How can an antibody grip a surface where positively charged lysines and arginine lie among hydrophobic side chains? This largely helical site belongs to an XRE family transcriptional regulator from Enterobacteriaceae.

Target: MQLNDFLKAGGPKIRKALEQHLGISKSYLSQLATGRAAISPSRCIVIETFTDGKVSRSDMRPSDWAEIWPDYKPKNNTTVQEETD

Starting antibody Fv: VH: EVQLVESGGGLVQPGGSLRLSCAASGFTKTFPLMNWVRQAPGKGLEWVGEILKLSRIITTHYAESVKGRFTISRDDSKNSLYLQMNSLKTEDTAVYYCARYLFGVSDDYPDPYWGDPWGQGTTVTVSS VL: DIVMTQTPLSLSVTPGQPASISCKSSQSLLDYDGIDYLNWVLQKPGQSPQRLIYEASIRDSGVPDRFSGSGSGTDFTLKISRVEAEDVGVYYCMQDLDDSTFGQGTKLEIK

Predicted complex (target, then binder):
């Protein structure tokens, strides 16, 4: 699921827990969730773990997840497999 | 039917310790966010603290009046929530309730809008 | 901590008449998602507390239509359109925006 949808469903206590876990402000988390700021590859892993996989790295970086994590396979999503020579 | 049952209350002297338990029954899944709330005799409700567990990440928050003295923990294999109370004071005398915080969740988590199961409470008396 | 102030602290109502309870918070409970994180909780005599209303205005499952919540930001109201005997107890507003806090409670009695 998308990060913004997860945070809306979780409410302010879940959001506060993630803010503290990432060491970031409420405003900055909102920017990450809405796409106004990019989510770094390392934060993608932290957020995926925090949400128990509900928000995946492929959800957070849909355009380049396969390049960043070539061994990763998205669960129950469209699988993008790059063919290599 | 989901039920929450608190236990472990009793009479203790100031400076003593007690461990309260909250057992959940009627379901097989754990709740991400659980709370302790207390009510002193003849007084209103006071939030004591919370424990949030998502995946392997556990966070706790406490009311200022209990911070450093109380510790919330959980054992998901027993569907149980615990409140360890140390350095007890007479002002900690209350009925203690466990309660779940409800929010929107997927099928992997408990019903998010079920607001009914507060436990019956367990009584703690701190007296000389 | 966010301070929650209820008025009145006691209310005596003839059966079938309306009741209204006010709750004010020391800071806005409206978060950026457009939701007010305000709950109403009832504790009936000799019973454990139960939540009636969440998100300022949404009734929990099984709560009768005569209960309604309204308001936003810092000012909230619980209304009972026709008070019944089973409505007696203490009503608390409670915020979930930050570490939870409760109002002082409003005791509802039947005249």
């Amino acid at each position: 699921m998308q990060l913004n949808d997860f945070l809306k469903a979780g409410g302010p206590k879940i959001r506060k827990a993630l803010e503290q876990h990432l060491g970031i402000s409420k405003s900055y988390l909102s920017q990450l969730a809405t796409g106004r700021a990019a989510i770094s590859p390392s934060r993608c892993i932290v957020i995926e773990t925090f949400t128990d996989g509900k928000v995946s790295r492929s959800d957070m970086r849909p355009s380049d997840w396969a390049e960043i994590w070539p061994d990763y396979k998205p669960k129950n999503n469209t699988t993008v497999q790059e063919e290599t020579d | 039917e989901v039920q929450l049952v608190e236990s472990g209350g009793g009479l203790v002297q100031p400076g003593g310790s007690l461990r309260l338990s909250c057992a959940a029954s009627g379901f097989t899944k754990t709740f991400p966010l659980m709370n302790w709330v207390r009510q002193a005799p003849g007084k209103g409700l006071e939030w004591v603290g919370e424990i949030l567990k998502l995946s392997r990440i556990i966070t706790t928050h406490y009311a200022e009046s209990v911070k450093g003295r109380f510790t919330i923990s959980r054992d998901d294999s027993k569907n149980s929530l615990y409140l360890q109370m140390n350095s007890l004071k007479t002002e900690d005398t209350a009925v203690y309730y466990c309660a779940r915080y409800l929010f929107g969740v997927s099928d992997d988590y408990p019903d998010p809008y079920w607001g009914d199961p507060w436990g019956q409470g367990t009584t703690v008396t701190v007296s000389s | 901590d966010i301070v929650m102030t209820q008025t009145p602290l006691s209310l005596s109502v003839t059966p079938g008449q309306p009741a209204s309870i006010s709750c004010k918070s020391s800071q806005s409970l409206l978060d950026y998602d457009g939701i007010d994180y305000l709950n109403w909780v009832l504790q009936k005599p000799g019973q454990s507390p139960q939540r009636l209303i969440y998100e300022a205005s949404i009734r929990d499952s099984g709560v009768p239509d005569r209960f309604s919540g309204s308001g936003s930001g810092t000012d909230f109201t619980l209304k009972i359109s026709r008070v019944e005997a089973e409505d007696v107890g203490v009503y608390y507003c409670m915020q979930d925006l930050d570490d939870s806090t409760f109002g002082q409670g409003t005791k509802l009695e039947i005249k």

Nothing here is measured; structures and binding effects alike are computational predictions. Numbering is sequential along each chain. Antibody residues are marked heavy-chain or light-chain, and all others belong to the target. The parent is the best design so far.

## Mutant 1

Problem: Heavy-chain Leu33 rests against Lys13, and heavy-chain Ser55 hydrogen-bonds to Asp52 and the Thr49 backbone. Do heavy-chain L33D and S55D improve on the parent?

Solution: No, predicted binding declines sharply, and no reliable pose emerges. Lost packing and a carboxylate beside Asp52 may both contribute.

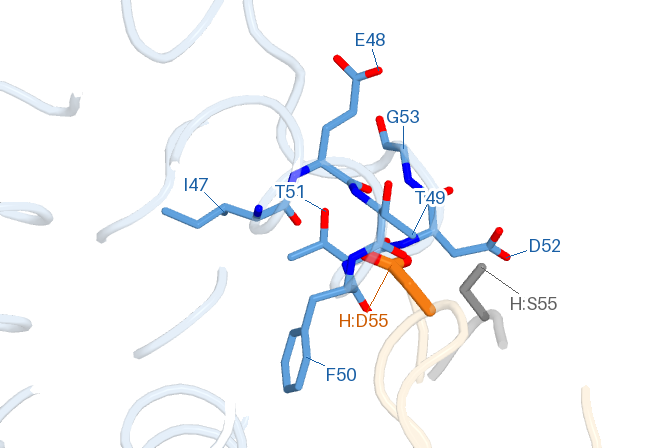
Heavy-chain S55D is overlaid on the parent's pose near Thr49 and Asp52, with the old side chain gray, the new orange and target residues blue. Each close-up shows one of several predicted models, with close polar atoms joined by dashes; the discussion ignores those that don't recur across predictions.

## Mutant 2

Problem: Heavy-chain Tyr101 grazes Lys13. Light-chain Tyr32 contacts Arg15, Lys26 and Ser30, while light-chain Tyr37 meets Pro12 and hydrogen-bonds to Arg15. Does heavy-chain Y101D with light-chain Y32N and Y37E bring stronger binding?

Solution: No, modelled binding weakens greatly, leaving the pose uncertain. The added negative charge apparently cannot make up for removing three aromatic rings.

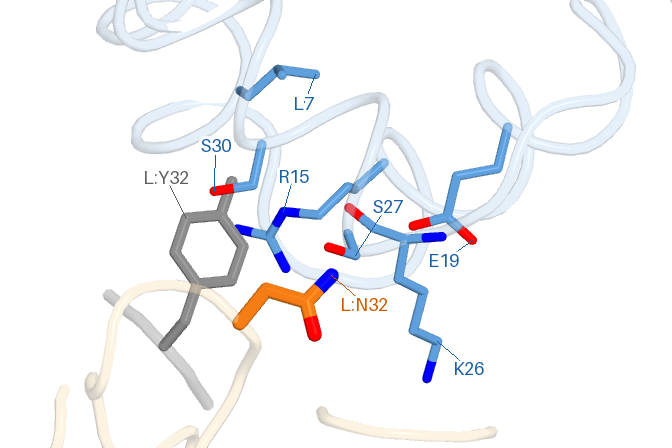
Light-chain Y32N is shown with Arg15, Lys26 and Ser30.

## Mutant 3

Problem: Heavy-chain Leu54 lies against Phe6 and Phe50; heavy-chain Tyr109 has no lasting target contact. Is binding enhanced by heavy-chain L54G and Y109G?

Solution: No, it is predicted to diminish, with no dependable pose. The glycines probably cost hydrophobic packing and may loosen the loops.

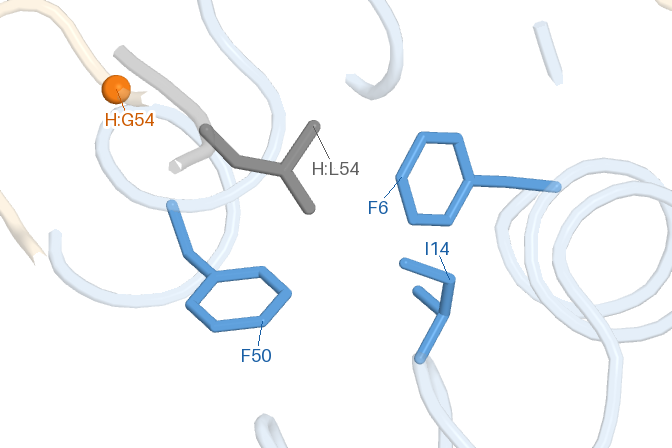
Heavy-chain L54G is overlaid on the parent's pose beside Phe6, Ile14 and Phe50.

## Mutant 4

Problem: Light-chain Tyr37 and Leu97 both touch Pro12, and the tyrosine hydrogen-bonds to Arg15. Do light-chain Y37W and L97Y undermine the parent's binding?

Solution: No, the mutant is predicted to keep pace. The tryptophan covers Gly11 and Pro12, while the new tyrosine only brushes Pro12 and Lys26. Light-chain Asp31 loses its salt bridges, perhaps offset by new packing, including light-chain Tyr32 against Ser27. The parent stays.

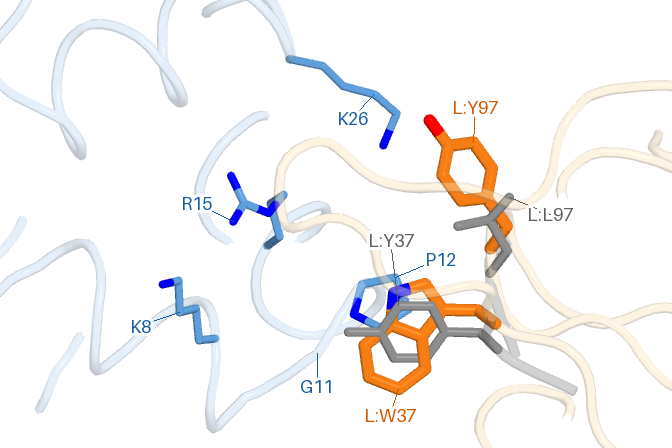
Light-chain Y37W and L97Y appear with Gly11, Pro12, Arg15 and Lys26.

## Mutant 5

Problem: Heavy-chain Ile57 contacts His21 and Phe50. Light-chain Asp31 forms salt bridges with Arg15 and Lys26, as light-chain Asp99 does with Lys16. Is heavy-chain I57N with light-chain D31I and D99Y deleterious?

Solution: Yes, severely so in the prediction, and the pose is unresolved. Losing charge pairs along with a hydrophobic contact is a plausible cause.

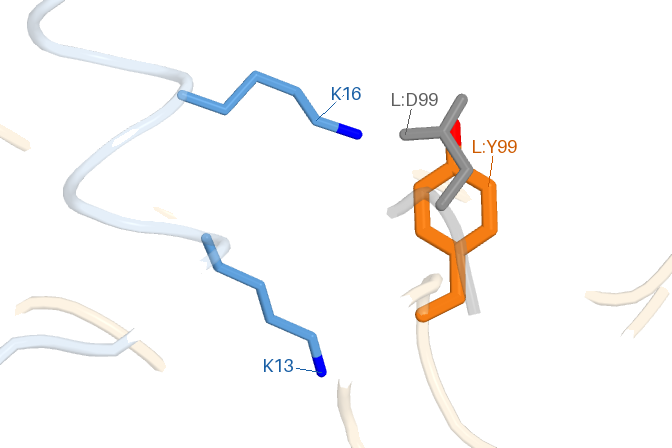
Light-chain D99Y is drawn with Lys13 and Lys16.

## Mutant 6

Problem: Heavy-chain Tyr101 skims Lys13, and heavy-chain Phe103 covers Gly10 and Ile14. Do heavy-chain Y101L and F103N improve binding?

Solution: No, computed binding is on a par, so the parent stays. Neither new residue holds a contact, but heavy-chain Val105 takes over Gly10 and Ile14, which may compensate.

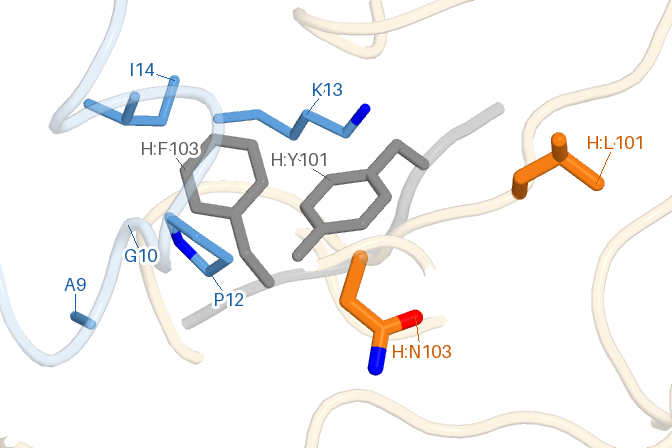
Heavy-chain F103N and Y101L appear with Gly10, Lys13 and Ile14.

## Mutant 7

Problem: Heavy-chain Lys53 makes no stable contact, while light-chain Asp33 pairs with Arg15. Do heavy-chain K53Y and light-chain D33F bring about stronger binding?

Solution: Yes, stronger binding is predicted, and both edits are kept. The tyrosine makes no stable contact either, but the phenylalanine nestles among Asn4, Leu7, Lys8 and Arg15, and light-chain Ile35 reaches Lys8. Lysine and arginine have long hydrocarbon stems, so covering this patch may outweigh the salt bridges lost here and at Lys26.

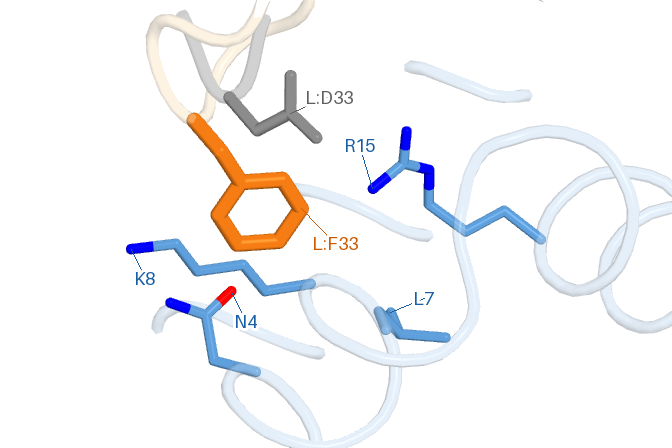
Light-chain D33F is shown with Asn4, Leu7, Lys8 and Arg15.

## Mutant 8

Problem: Heavy-chain Gly104 grazes Ala9, light-chain Tyr32 now rests on Ser30, and light-chain Leu97 meets Pro12. Is binding enhanced by heavy-chain G104K with light-chain Y32E and L97Y?

Solution: Yes, modelled binding is enhanced, and all three edits join the parent. The lysine lies against Ala9, the glutamate pairs with Arg15 and Lys26, and the tyrosine keeps Pro12 while hydrogen-bonding to Lys26. Better charge matching probably helps, though no edit is isolated.

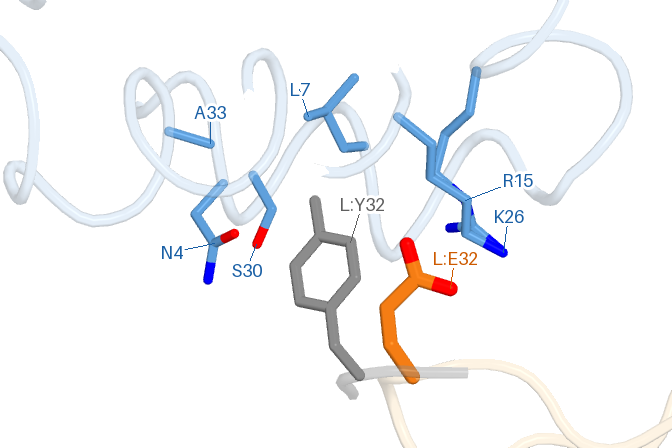
Light-chain Y32E is drawn with Arg15, Lys26 and Ser30.

## Mutant 9

Problem: Heavy-chain Glu50 pairs with Lys13, light-chain Phe33 covers the Leu7 patch, and light-chain Asp96 brushes Pro12 and Lys13. Does heavy-chain E50Y with light-chain F33I and D96T undermine binding?

Solution: Yes, predicted binding falls steeply, without a trustworthy pose. Removing acids around Lys13 and shrinking the group over Leu7 could both hurt.

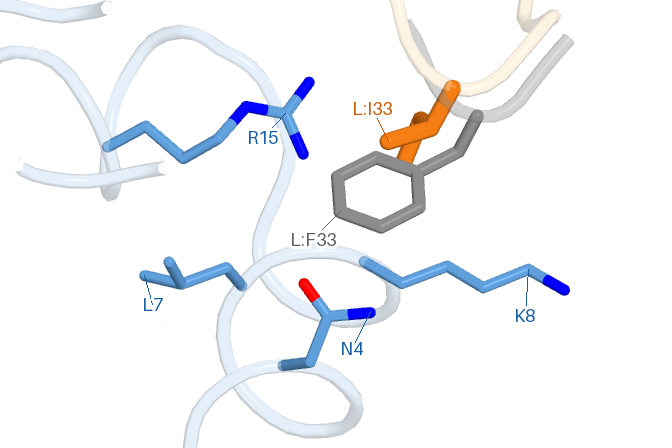
Light-chain F33I is overlaid on the parent's pose near Asn4, Leu7, Lys8 and Arg15.

## Mutant 10

Problem: Light-chain Asp31 pairs with Arg15, and light-chain Phe33 contacts Asn4, Leu7, Lys8 and Arg15. Are light-chain D31R and F33Y deleterious?

Solution: Yes, the computed loss is large. The tyrosine retains most of the packing and hydrogen-bonds to Asn4, but the new arginine sits near Arg15 and Lys26. Attraction has probably turned into repulsion.

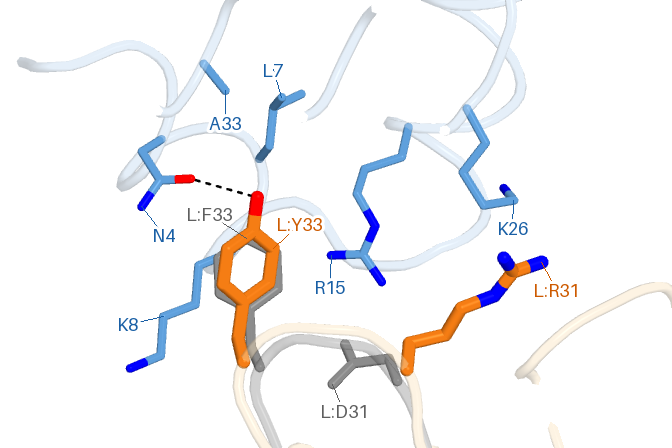
Light-chain F33Y and D31R appear with Asn4, Leu7, Arg15 and Lys26.

## Mutant 11

Problem: Heavy-chain Thr30 has no persistent contact, heavy-chain Leu54 touches Ile14 and Phe50, and heavy-chain Ile57 meets His21. Do heavy-chain T30N, L54V and I57V improve on the parent?

Solution: No, predicted binding is comparable, and the edits are dropped. The asparagine stays unengaged, while the valines keep Phe50 and His21, suggesting that smaller hydrophobic groups suffice here.

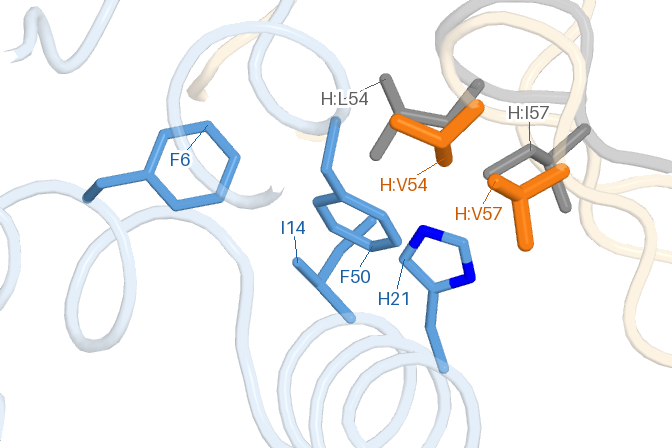
Heavy-chain L54V and I57V are shown with Ile14, His21 and Phe50.

## Mutant 12

Problem: Heavy-chain Ser55 hydrogen-bonds to the Thr49 backbone and touches Phe50. Light-chain Asp98 pairs with Lys16, and its backbone hydrogen-bonds to Lys13. Do heavy-chain S55T and light-chain D98F strengthen binding?

Solution: No, modelled binding roughly matches the parent, which stays. Threonine, retaining a hydroxyl, hydrogen-bonds to the Phe50 backbone, while phenylalanine merely skims Lys13. The contacts do not explain why the lost salt bridge leaves no clear mark.

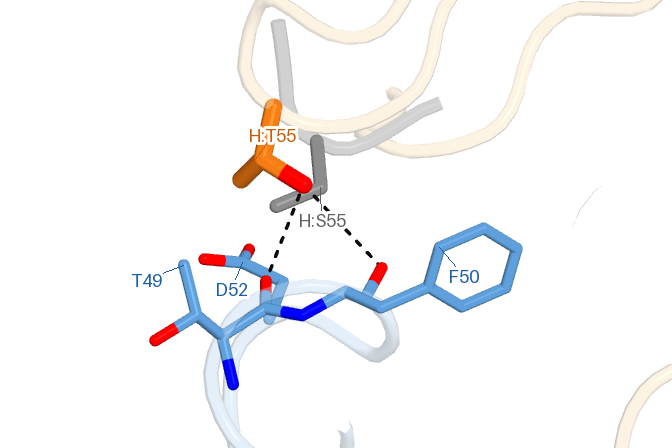
Heavy-chain S55T is drawn with Thr49, Phe50 and Asp52.

## Mutant 13

Problem: Heavy-chain Ser55 hydrogen-bonds to the Thr49 backbone, and heavy-chain Val105 contacts Phe6, Ala9 and Gly10. Is binding enhanced by heavy-chain S55V and V105N?

Solution: No, it is expected to diminish. The new valine touches Asp52 without the hydrogen bond, and the asparagine holds no contact. Either reversal of polarity could be responsible.

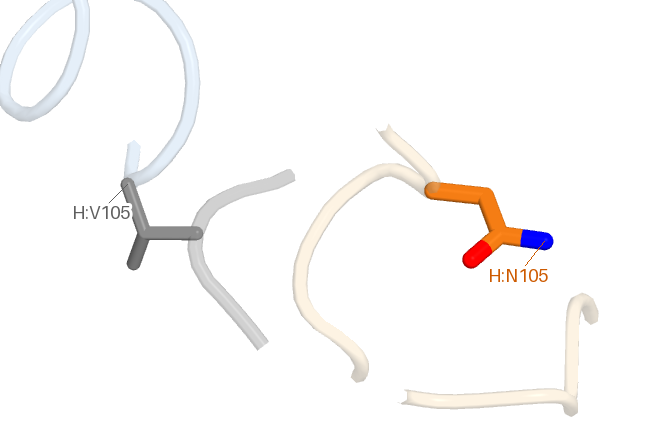
Heavy-chain V105N is shown with the parent overlaid on the new pose and no target residue near enough to draw.

## Mutant 14

Problem: Heavy-chain Leu33 meets Lys13, heavy-chain Leu54 contacts Ile14 and Phe50, and light-chain Asp96 grazes Pro12 and Lys13. Do heavy-chain L33Y and L54V with light-chain D96L undermine binding?

Solution: Yes, predicted binding suffers. The edited positions lose only Ile14, but packing elsewhere against Leu7, Ala9 and Pro12 slips, despite gains at Ala17 and Gln20. Since mutant 11 tolerates heavy-chain L54V, added bulk or lost charge near Lys13 seems the likelier cause.

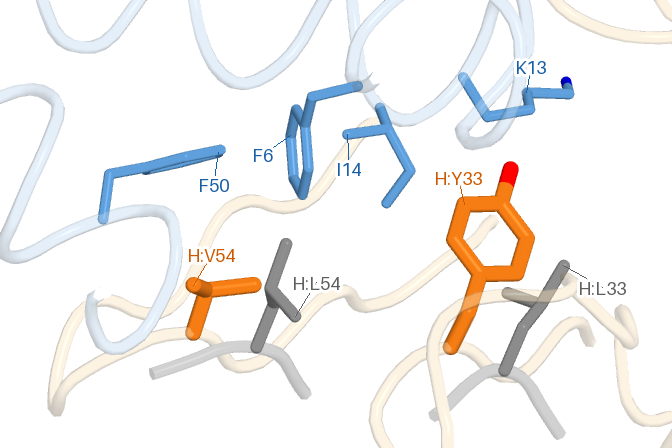
Heavy-chain L54V and L33Y appear with Lys13, Ile14 and Phe50.

## Mutant 15

Problem: Heavy-chain Phe103 rests on Ile14, and light-chain Phe33 covers the Leu7 patch. Are heavy-chain F103I and light-chain F33Y deleterious?

Solution: No, together they are computed to be neutral, and the parent stays. Both preserve the packing, and the tyrosine adds hydrogen bonding to Asn4. This tolerance points to light-chain D31R as the main liability in mutant 10.

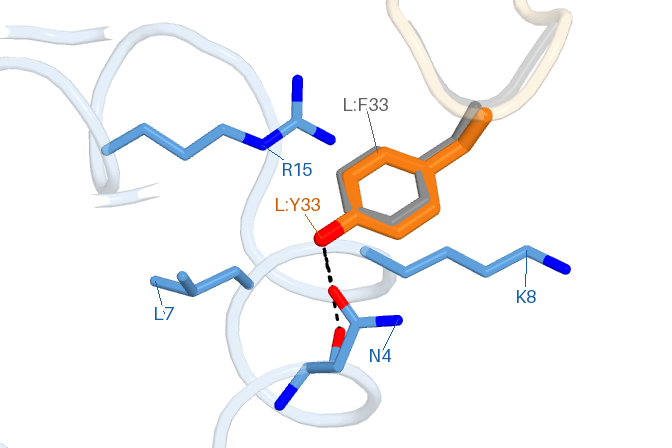
Light-chain F33Y is shown with Asn4, Leu7, Lys8 and Arg15.

## Mutant 16

Problem: Heavy-chain Ile57 touches His21, while heavy-chain Tyr101 now lacks a lasting contact. Do heavy-chain I57V and Y101E improve binding?

Solution: Yes, predicted binding improves, and both edits are kept. Valine contacts His21 and Phe50, glutamate forms a salt bridge with Lys13, and heavy-chain Val105 reaches Lys54. The valine also appears in neutral mutant 11, so the glutamate probably matters more. Aspartate at that position in mutant 2 may be too short, or masked by the accompanying edits.

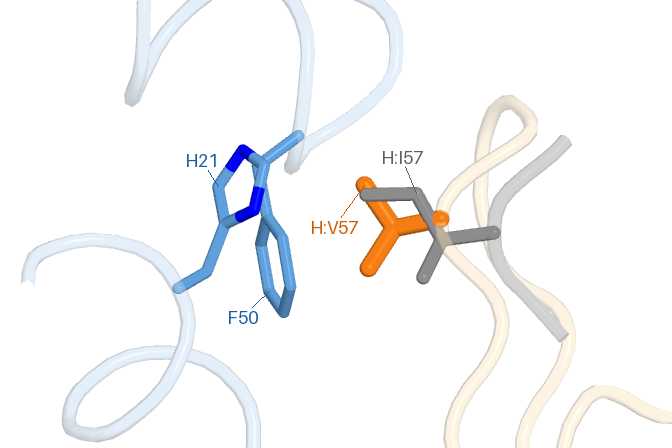
Heavy-chain I57V is drawn with His21 and Phe50.

## Mutant 17

Problem: Heavy-chain Leu52 contacts Ile14 and Ala17, heavy-chain Phe103 covers Gly10 and Ile14, and heavy-chain Asp107 pairs with Lys54. Do heavy-chain L52Q, F103M and D107Y bring stronger binding?

Solution: No, modelled binding weakens greatly, with no convincing pose. Heavy-chain position 103 tolerates other replacements, so a polar group beside Ile14 or the loss of the Lys54 salt bridge is more suspect.

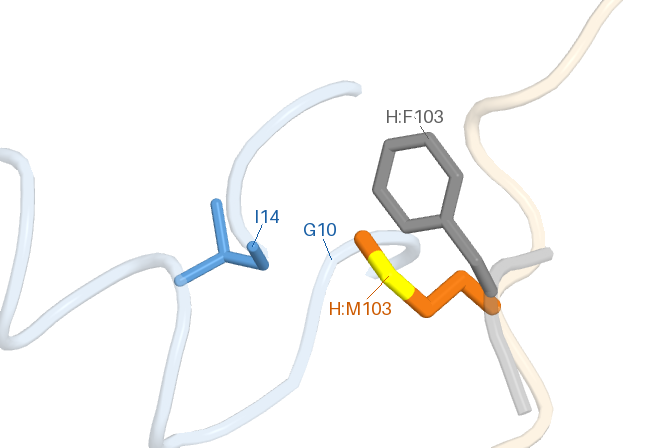
Heavy-chain F103M appears with Gly10 and Ile14.

## The resulting design

Mutant 16 is the overall best, predicted to bind far better than the start, with moderate confidence in its interface. It carries heavy-chain K53Y, I57V, Y101E and G104K, and light-chain Y32E, D33F and L97Y.

Final sequence: VH: EVQLVESGGGLVQPGGSLRLSCAASGFTKTFPLMNWVRQAPGKGLEWVGEILYLSRVITTHYAESVKGRFTISRDDSKNSLYLQMNSLKTEDTAVYYCARELFKVSDDYPDPYWGDPWGQGTTVTVSS VL: DIVMTQTPLSLSVTPGQPASISCKSSQSLLDEFGIDYLNWVLQKPGQSPQRLIYEASIRDSGVPDRFSGSGSGTDFTLKISRVEAEDVGVYYCMQDYDDSTFGQGTKLEIK

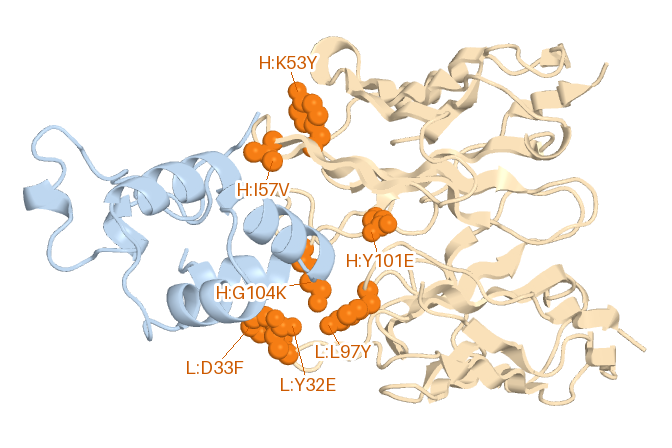
The final complex shows the target in pale blue and the binder in pale orange, with side chains that differ from the start as orange spheres.

The predictions favor acids placed directly against the target's positive charges: heavy-chain Glu50 and Glu101 at Lys13, light-chain Asp31 and Glu32 around Arg15 and Lys26, and possibly heavy-chain Asp107 at Lys54. Light-chain position 33 appears better served by an aromatic ring over Leu7 and Lys8.

They also favor hydrophobic side chains at heavy-chain positions 33, 52, 54, 57 and 105, facing the surface around Phe6, Ile14 and Phe50, with valine apparently sufficient at 54 and 57. A small hydroxyl side chain suits heavy-chain position 55, and rings at light-chain positions 37 and 97 fit beside Pro12.

Because every mutant combines edits, these preferences are inferences. The predictions argue against positive charge beside Arg15 and Lys26, removing acids around Lys13, and replacing those hydrophobic anchors with glycine or polar groups.